A surface that mixes exposed aromatic and aliphatic side chains with acidic ones poses a chemical problem: a binder must cover the greasy patches without stranding charges away from water. The site on this target, a Zn peptidase from Syntrophomonadaceae, is such a surface, built largely from strands and loops.

The target sequence is: MAFDILRLFATRGNTMLEMYKIAERENIDIEWQDFIPPVRGIYWAPTGIPPVIWLDKSLEHNHRLLRCVMAEELGHHFTTAGNCLCRTYFNYRDRLNVSRAEYRALRWAAEYLIPKRRLQKALRAGNDTLWGLAELFDVTEEMMKFRLGLMKCT

The starting design, a helical minibinder of 65 residues, is: DDADDIDEIIEFVAKPMKERIEKYGSDDVDADDILRRLQEALSKFLKRILGGDDDDDDDDDDDDD

Backbone model:
Amino acid sequence: MAFDILRLFATRGNTMLEMYKIAERENIDIEWQDFIPPVRGIYWAPTGIPPVIWLDKSLEHNHRLLRCVMAEELGHHFTTAGNCLCRTYFNYRDRLNVSRAEYRALRWAAEYLIPKRRLQKALRAGNDTLWGLAELFDVTEEMMKFRLGLMKCT
Amino acid sequence: DDADDIDEIIEFVAKPMKERIEKYGSDDVDADDILRRLQEALSKFLKRILGGDDDDDDDDDDDDD
């Protein structure tokens, strides 16, 4: 019961609905595109053109990745001073270097999707596997691993 | 070969960007300048990610506090 309630409020439909509401409030268009790897999403806000988040159509079938990509594109919006020309989120192996701008956007997304208080509550309740936590918050294991790393720094 | 992959990605992404500039841009918007800057930014970004440890993070200039 409590697990299902936490999952409902933290990770499912509400979070995507909340992100759509944030985009509407920020006057960001959300559109689907037929990209190619490694491009999964783009936040683009050139001067004089309304900002847009483009999501790759393949994300329609991967709810956890979709949530993570959408949150990171919003993270670019909130953590970049001024307009970004182009930012991409893509999930491919061997991404070893993350720029500071990408790190800030990813941090924003991780904290948005996996709030500190809810993560701490889940850990106290005995949820201690990467897979189990990723399922609980409905995020990718890569996102959860990143989020757990942020806890160690604070 | 890497240059071909980067150019293909840039061209694929640039199409919807050009369409959006045409749809929402005013007469004051310099579409060629926006697309040129975009191509330069994407090429830098992709080279950094694909090429490894050549440079420091180019986005550090907004962290100088």

Every structure and effect described here is a computer prediction, not a measurement. Each trial changes the binder and is compared with the running best, initially the starting design.

Q: Binder P16, in the first helix, rests against target Q33 and W54. Should P16Q be carried forward?

A: It is optional, as predicted binding seems unaffected, and proline stays. Glutamine touches the same two residues in a shifted pose, suggesting that this contact does not require the proline ring.

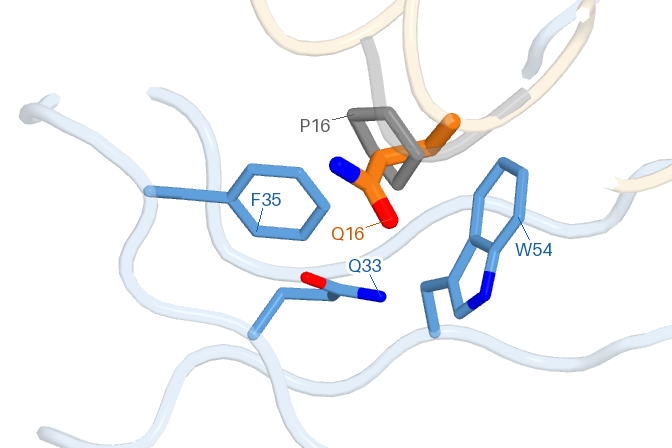
P16Q is shown with target Q33, F35 and W54, with the old side chain gray, the new one orange and target residues blue. These views use one predicted model apiece and draw its polar contacts as dashes; the text goes by what most predictions agree on, which may be fewer bonds.

Q: Binder D59, in the third helix, has no lasting contact with the target. Is the D59T variant predicted to bind more tightly or more loosely?

A: Neither; its computed affinity is close to that of the running best, which stays. Threonine finds no partner either.

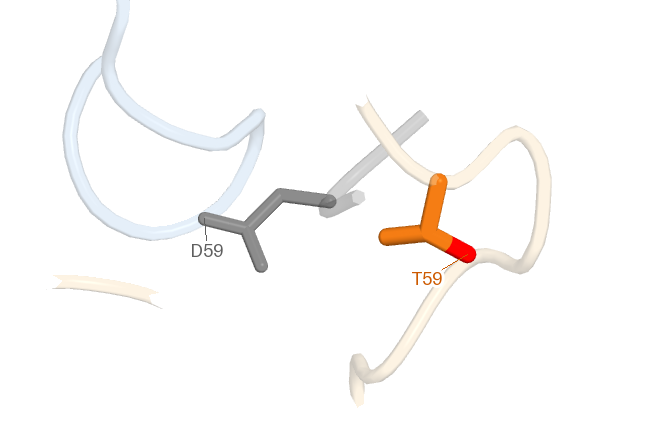
D59T is shown with the old binder overlaid on the new pose and no target residue near enough to draw.

Q: Binder R20, in the first helix, lies against target D29, W44, I49, V52 and W54. It forms salt bridges with target D29 and E31 and hydrogen bonds to the backbone of P50 and P51, while binder D60 has no stable contact. How is binding affected by R20N+D60A?

A: Very negatively, in the prediction, and the variant cannot be placed reliably on the target. Losing arginine's network is the likelier cause, though the two changes are not separated.

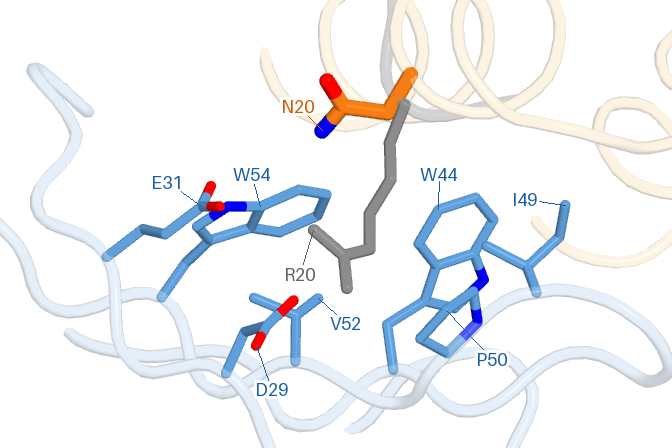
R20N is overlaid on the earlier pose among target D29, E31, W44, I49, P50, V52 and W54.

Q: Binder Y24, in the first helix, touches target P50, while binder R37, in the second, has no consistent partner. Should Y24L+R37N be adopted?

A: No; predicted binding weakens, and the binder's placement becomes uncertain. An aromatic ring often sits well against proline, and leucine may lose that fit, but either change could be responsible.

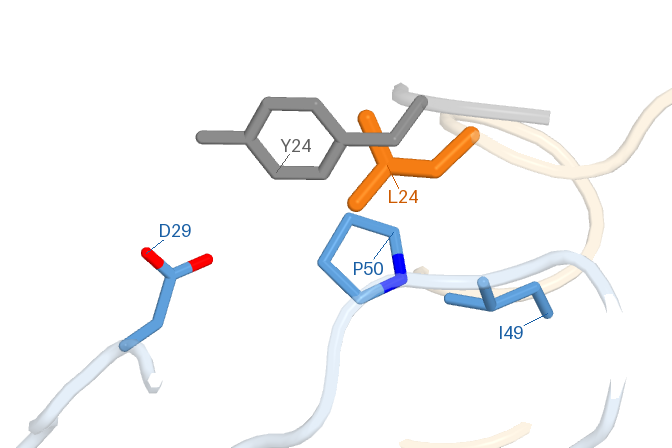
Y24L is shown beside target D29, I49 and P50.

Q: Binder R20 bridges target D29 and E31, and binder D62, in the tail, grazes target R104. Is R20K+D62K expected to bind more tightly or more loosely?

A: Much more loosely, by prediction, with no dependable pose. Lysine keeps the positive charge at position 20, so arginine's broad, hydrogen-bonding guanidinium group may matter too. A contribution from D62K cannot be excluded.

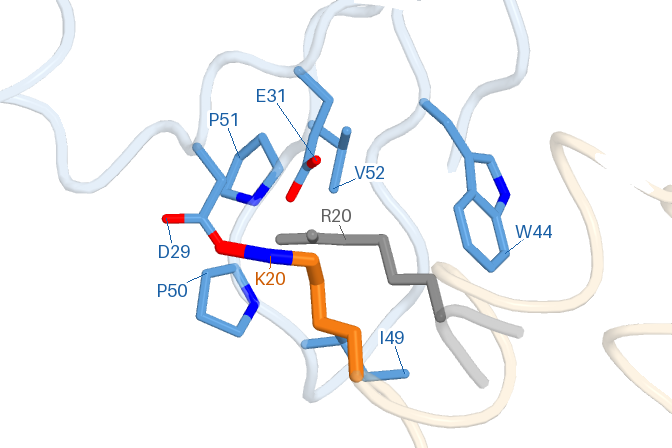
R20K is shown among target D29, E31, W44, I49, P50, P51 and V52.

Q: How is binding affected by D59E, which lengthens a binder side chain that has no regular target partner?

A: Hardly at all, as modelled, and the change is not kept. The added reach brings no lasting contact.

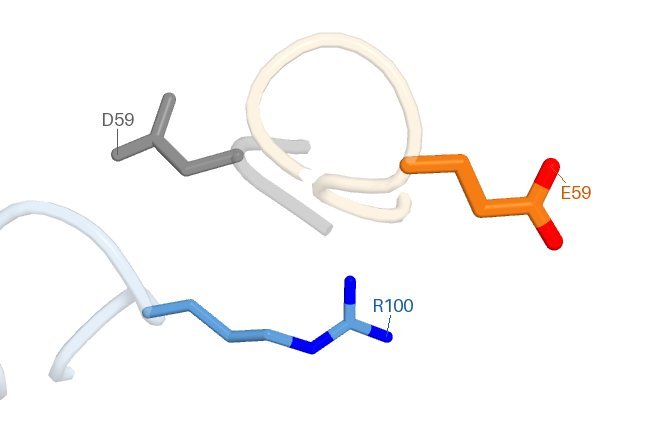
D59E is shown near target R100, with the old binder overlaid on the new pose.

Q: Should D59S, which puts a small neutral side chain at that same unengaged position, be carried forward?

A: It is optional; predicted binding is about level, and the running best stands. Serine makes no stable contact, and a new one between binder V29 and target G48 brings no evident benefit.

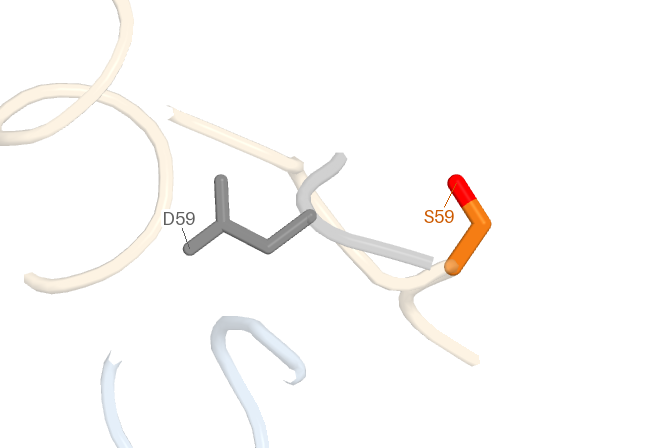
D59S is shown with the old binder overlaid on the new pose and no target residue within drawing range.

Q: Binder M17, in the first helix, nestles among target I42, W44, W54 and C86. Is M17D predicted to bind more tightly or more loosely?

A: Far more loosely in the model, which finds no reliable placement. A short, charged side chain probably pays heavily for shedding water in this hydrophobic patch.

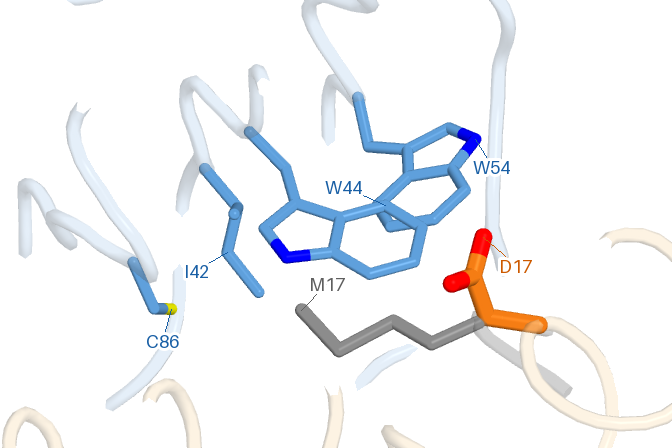
M17D is overlaid on the earlier pose beside target I42, W44, W54 and C86.

Q: Binder R20 meets both the target's acidic pair and the nonpolar surface around target W44. How is binding affected by R20L alone?

A: Predicted binding falls sharply, and no trustworthy pose emerges. Leucine offers nonpolar packing but cannot form arginine's salt bridges or side-chain hydrogen bonds, which likely explains the loss.

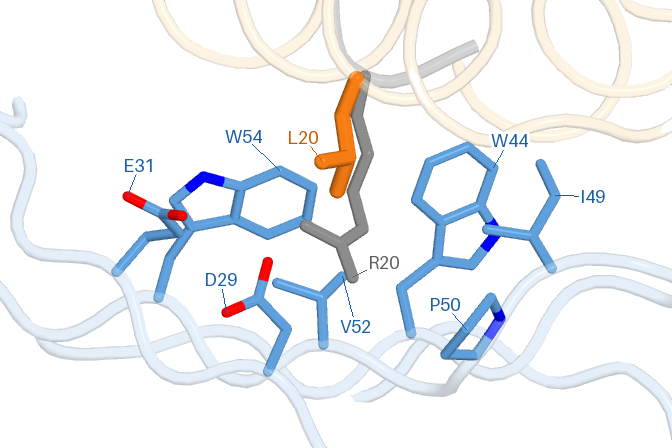
R20L is shown among target D29, E31, W44, I49, P50, V52 and W54.

Q: Binder D53 lies in a loop without a persistent target contact. Should D53E be adopted?

A: There is no need, as computed binding barely moves, and aspartate stays. Glutamate is likewise unengaged.

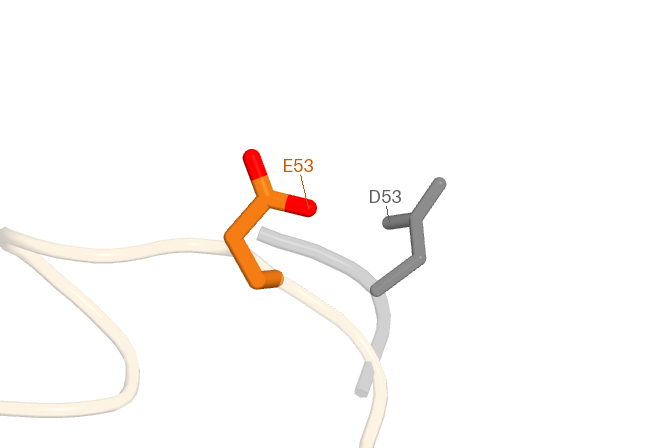
D53E is shown with the old binder overlaid on the new pose and no target residue close enough to appear.

Q: Binder F12, in the first helix, leans on the target loop at D34, F35 and I36. Is F12Q expected to bind more tightly or more loosely?

A: More tightly, by prediction, and it becomes the running best. The pose shifts, and glutamine only brushes target D34 and F35. These contacts do not explain the gain.

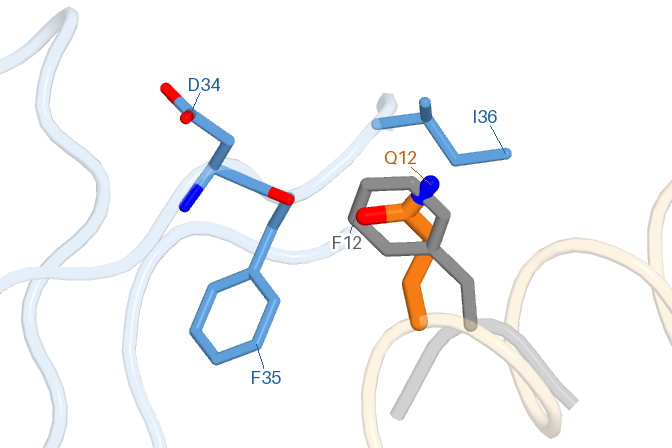
F12Q is shown beside target D34, F35 and I36.

Q: In the binder's second helix, I34 just reaches target W44, and binder R37 has no lasting contact. How is binding affected by I34Y+R37Q?

A: Predicted binding improves greatly, and both changes join F12Q in the running best. Y34 lies against target W44, P46 and L85 and hydrogen bonds to N83, while binder Q37 stays unengaged.

As the pose shifts, binder D5 meets target I36, and binder Q12 hydrogen bonds to the backbone of target D34. Binder M17 trades target W54 for L85, and binder R20 loses its bond to target P51. Tyrosine's larger ring and hydroxyl plausibly drive the gain, although neither change is tested alone.

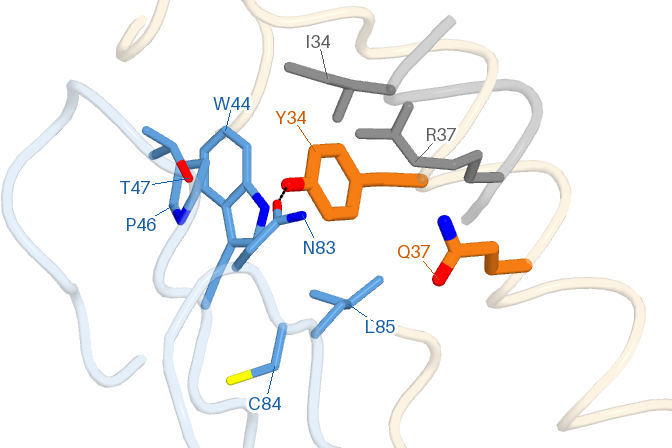
I34Y+R37Q is shown with target W44, P46, T47, N83, C84 and L85.

Q: Binder R20 now touches target D29, W44, I49 and V52, keeping both salt bridges and the hydrogen bond to the P50 backbone. Should R20H be carried forward?

A: No; it is predicted to weaken binding. Histidine preserves that packing and the backbone bond but lacks the salt bridges, probably because it is shorter and mostly neutral. New links from binder K23 and Y24 to target D29 apparently do not compensate, and binder I21 and S26 lose touch with target I49.

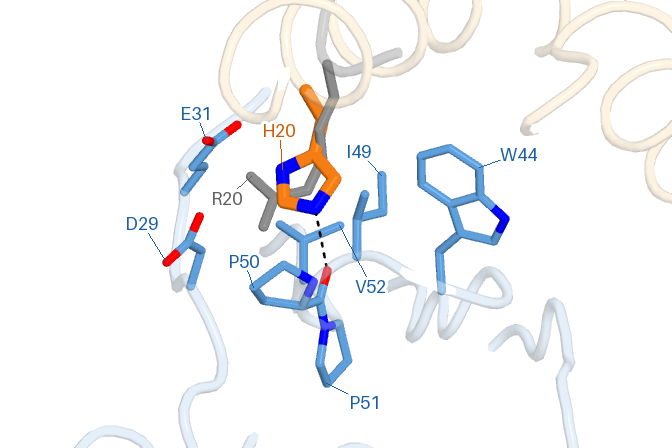
R20H is shown among target D29, E31, W44, I49, P50, P51 and V52.

Q: Binder D62 and D63, in the tail, have no steady partners in the running best. Is D62N+D63L predicted to bind more tightly or more loosely?

A: Neither; expected affinity is about the same, and the pair is not kept. The replacements also make no lasting contact, suggesting that these two charges contribute little.

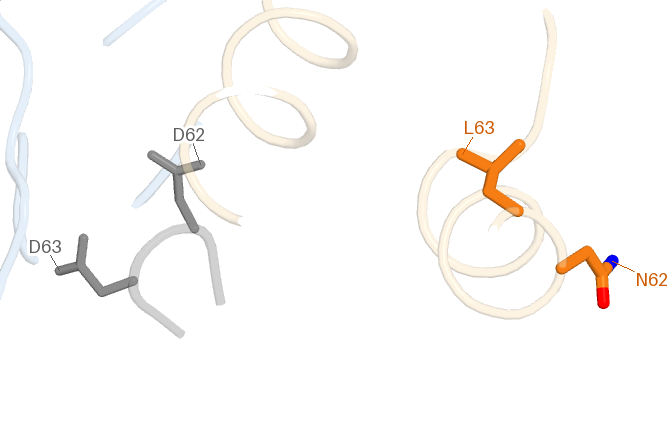
D62N+D63L is shown with the old binder overlaid on the new pose and no target residue near enough to draw.

Q: Binder M17 presses on target W44 and L85, and binder Y24 on target I49 and P50. How is binding affected by M17Q+Y24H?

A: Modelled binding is far weaker, and the binder adopts a different pose. Q17 touches target W44 and W54, while H24 retains only target P50. Reduced hydrophobic coverage is a plausible cause, but this trial cannot apportion it between the changes.

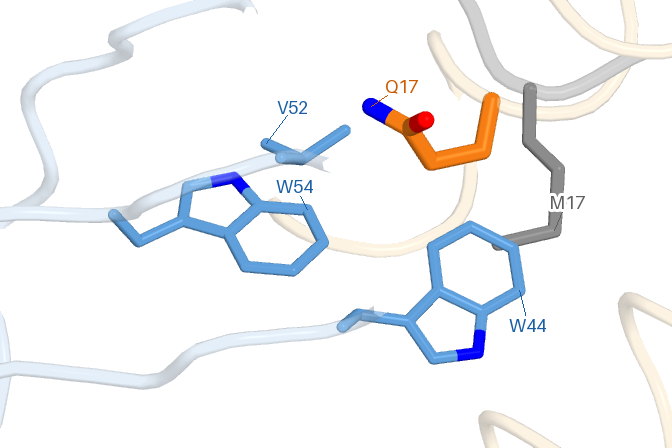
M17Q from the paired change is shown with target W44, V52 and W54, with the old binder overlaid on the new pose.

Q: Should M17Q be adopted alone, replacing the methionine that sits against target W44 and L85?

A: No; by itself it causes a large predicted loss. Glutamine again meets target W44 and W54 rather than L85. The pose shifts, and binder Q12 swaps its hydrogen bond to the backbone of target D34 for one to Q33. As with aspartate, a polar group seems poorly suited to this greasy patch.

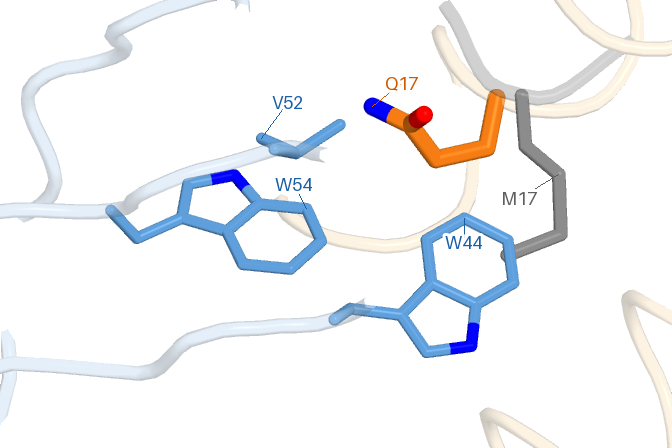
M17Q alone is shown with target W44, V52 and W54, with the old binder overlaid on the new pose.

The overall best design carries F12Q+I34Y+R37Q. It is predicted to bind far better than the start, with a confidently modelled interface.

Its sequence is: DDADDIDEIIEQVAKPMKERIEKYGSDDVDADDYLRQLQEALSKFLKRILGGDDDDDDDDDDDDD

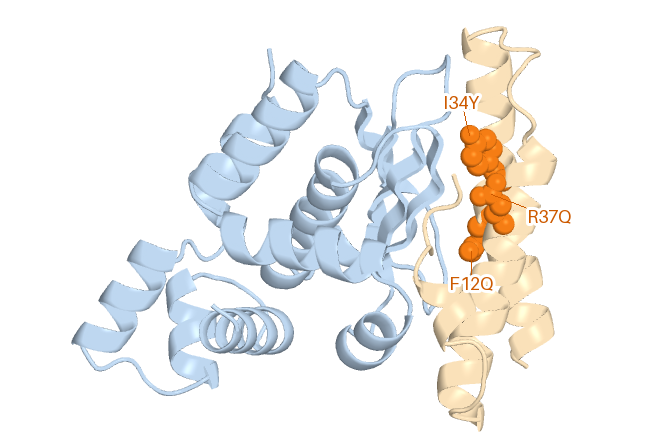
The whole final complex is shown with the target pale blue, the binder pale orange and the side chains that differ from the start as orange spheres.

The predictions favor a binder that surrounds target W44 with nonpolar surface while satisfying the polar groups nearby. On the binder's first helix, they favor arginine at 20, reaching target D29, E31 and the P50 backbone, and hydrophobic methionine at 17. Glutamine is preferred to phenylalanine at 12, and in the final model it hydrogen bonds to the backbone of target D34 and I36. Tyrosine appears suitable at binder 24, against target I49 and P50, and at binder 34, against target W44, P46, L85 and N83, though both conclusions rest on paired changes.

Binder positions 16, 53, 59, 62 and 63 accept some substitutions with little computed effect. What the predictions argue against is a charged or polar side chain at 17, or any replacement at 20 that gives up arginine's combination of reach, charge and hydrogen bonding.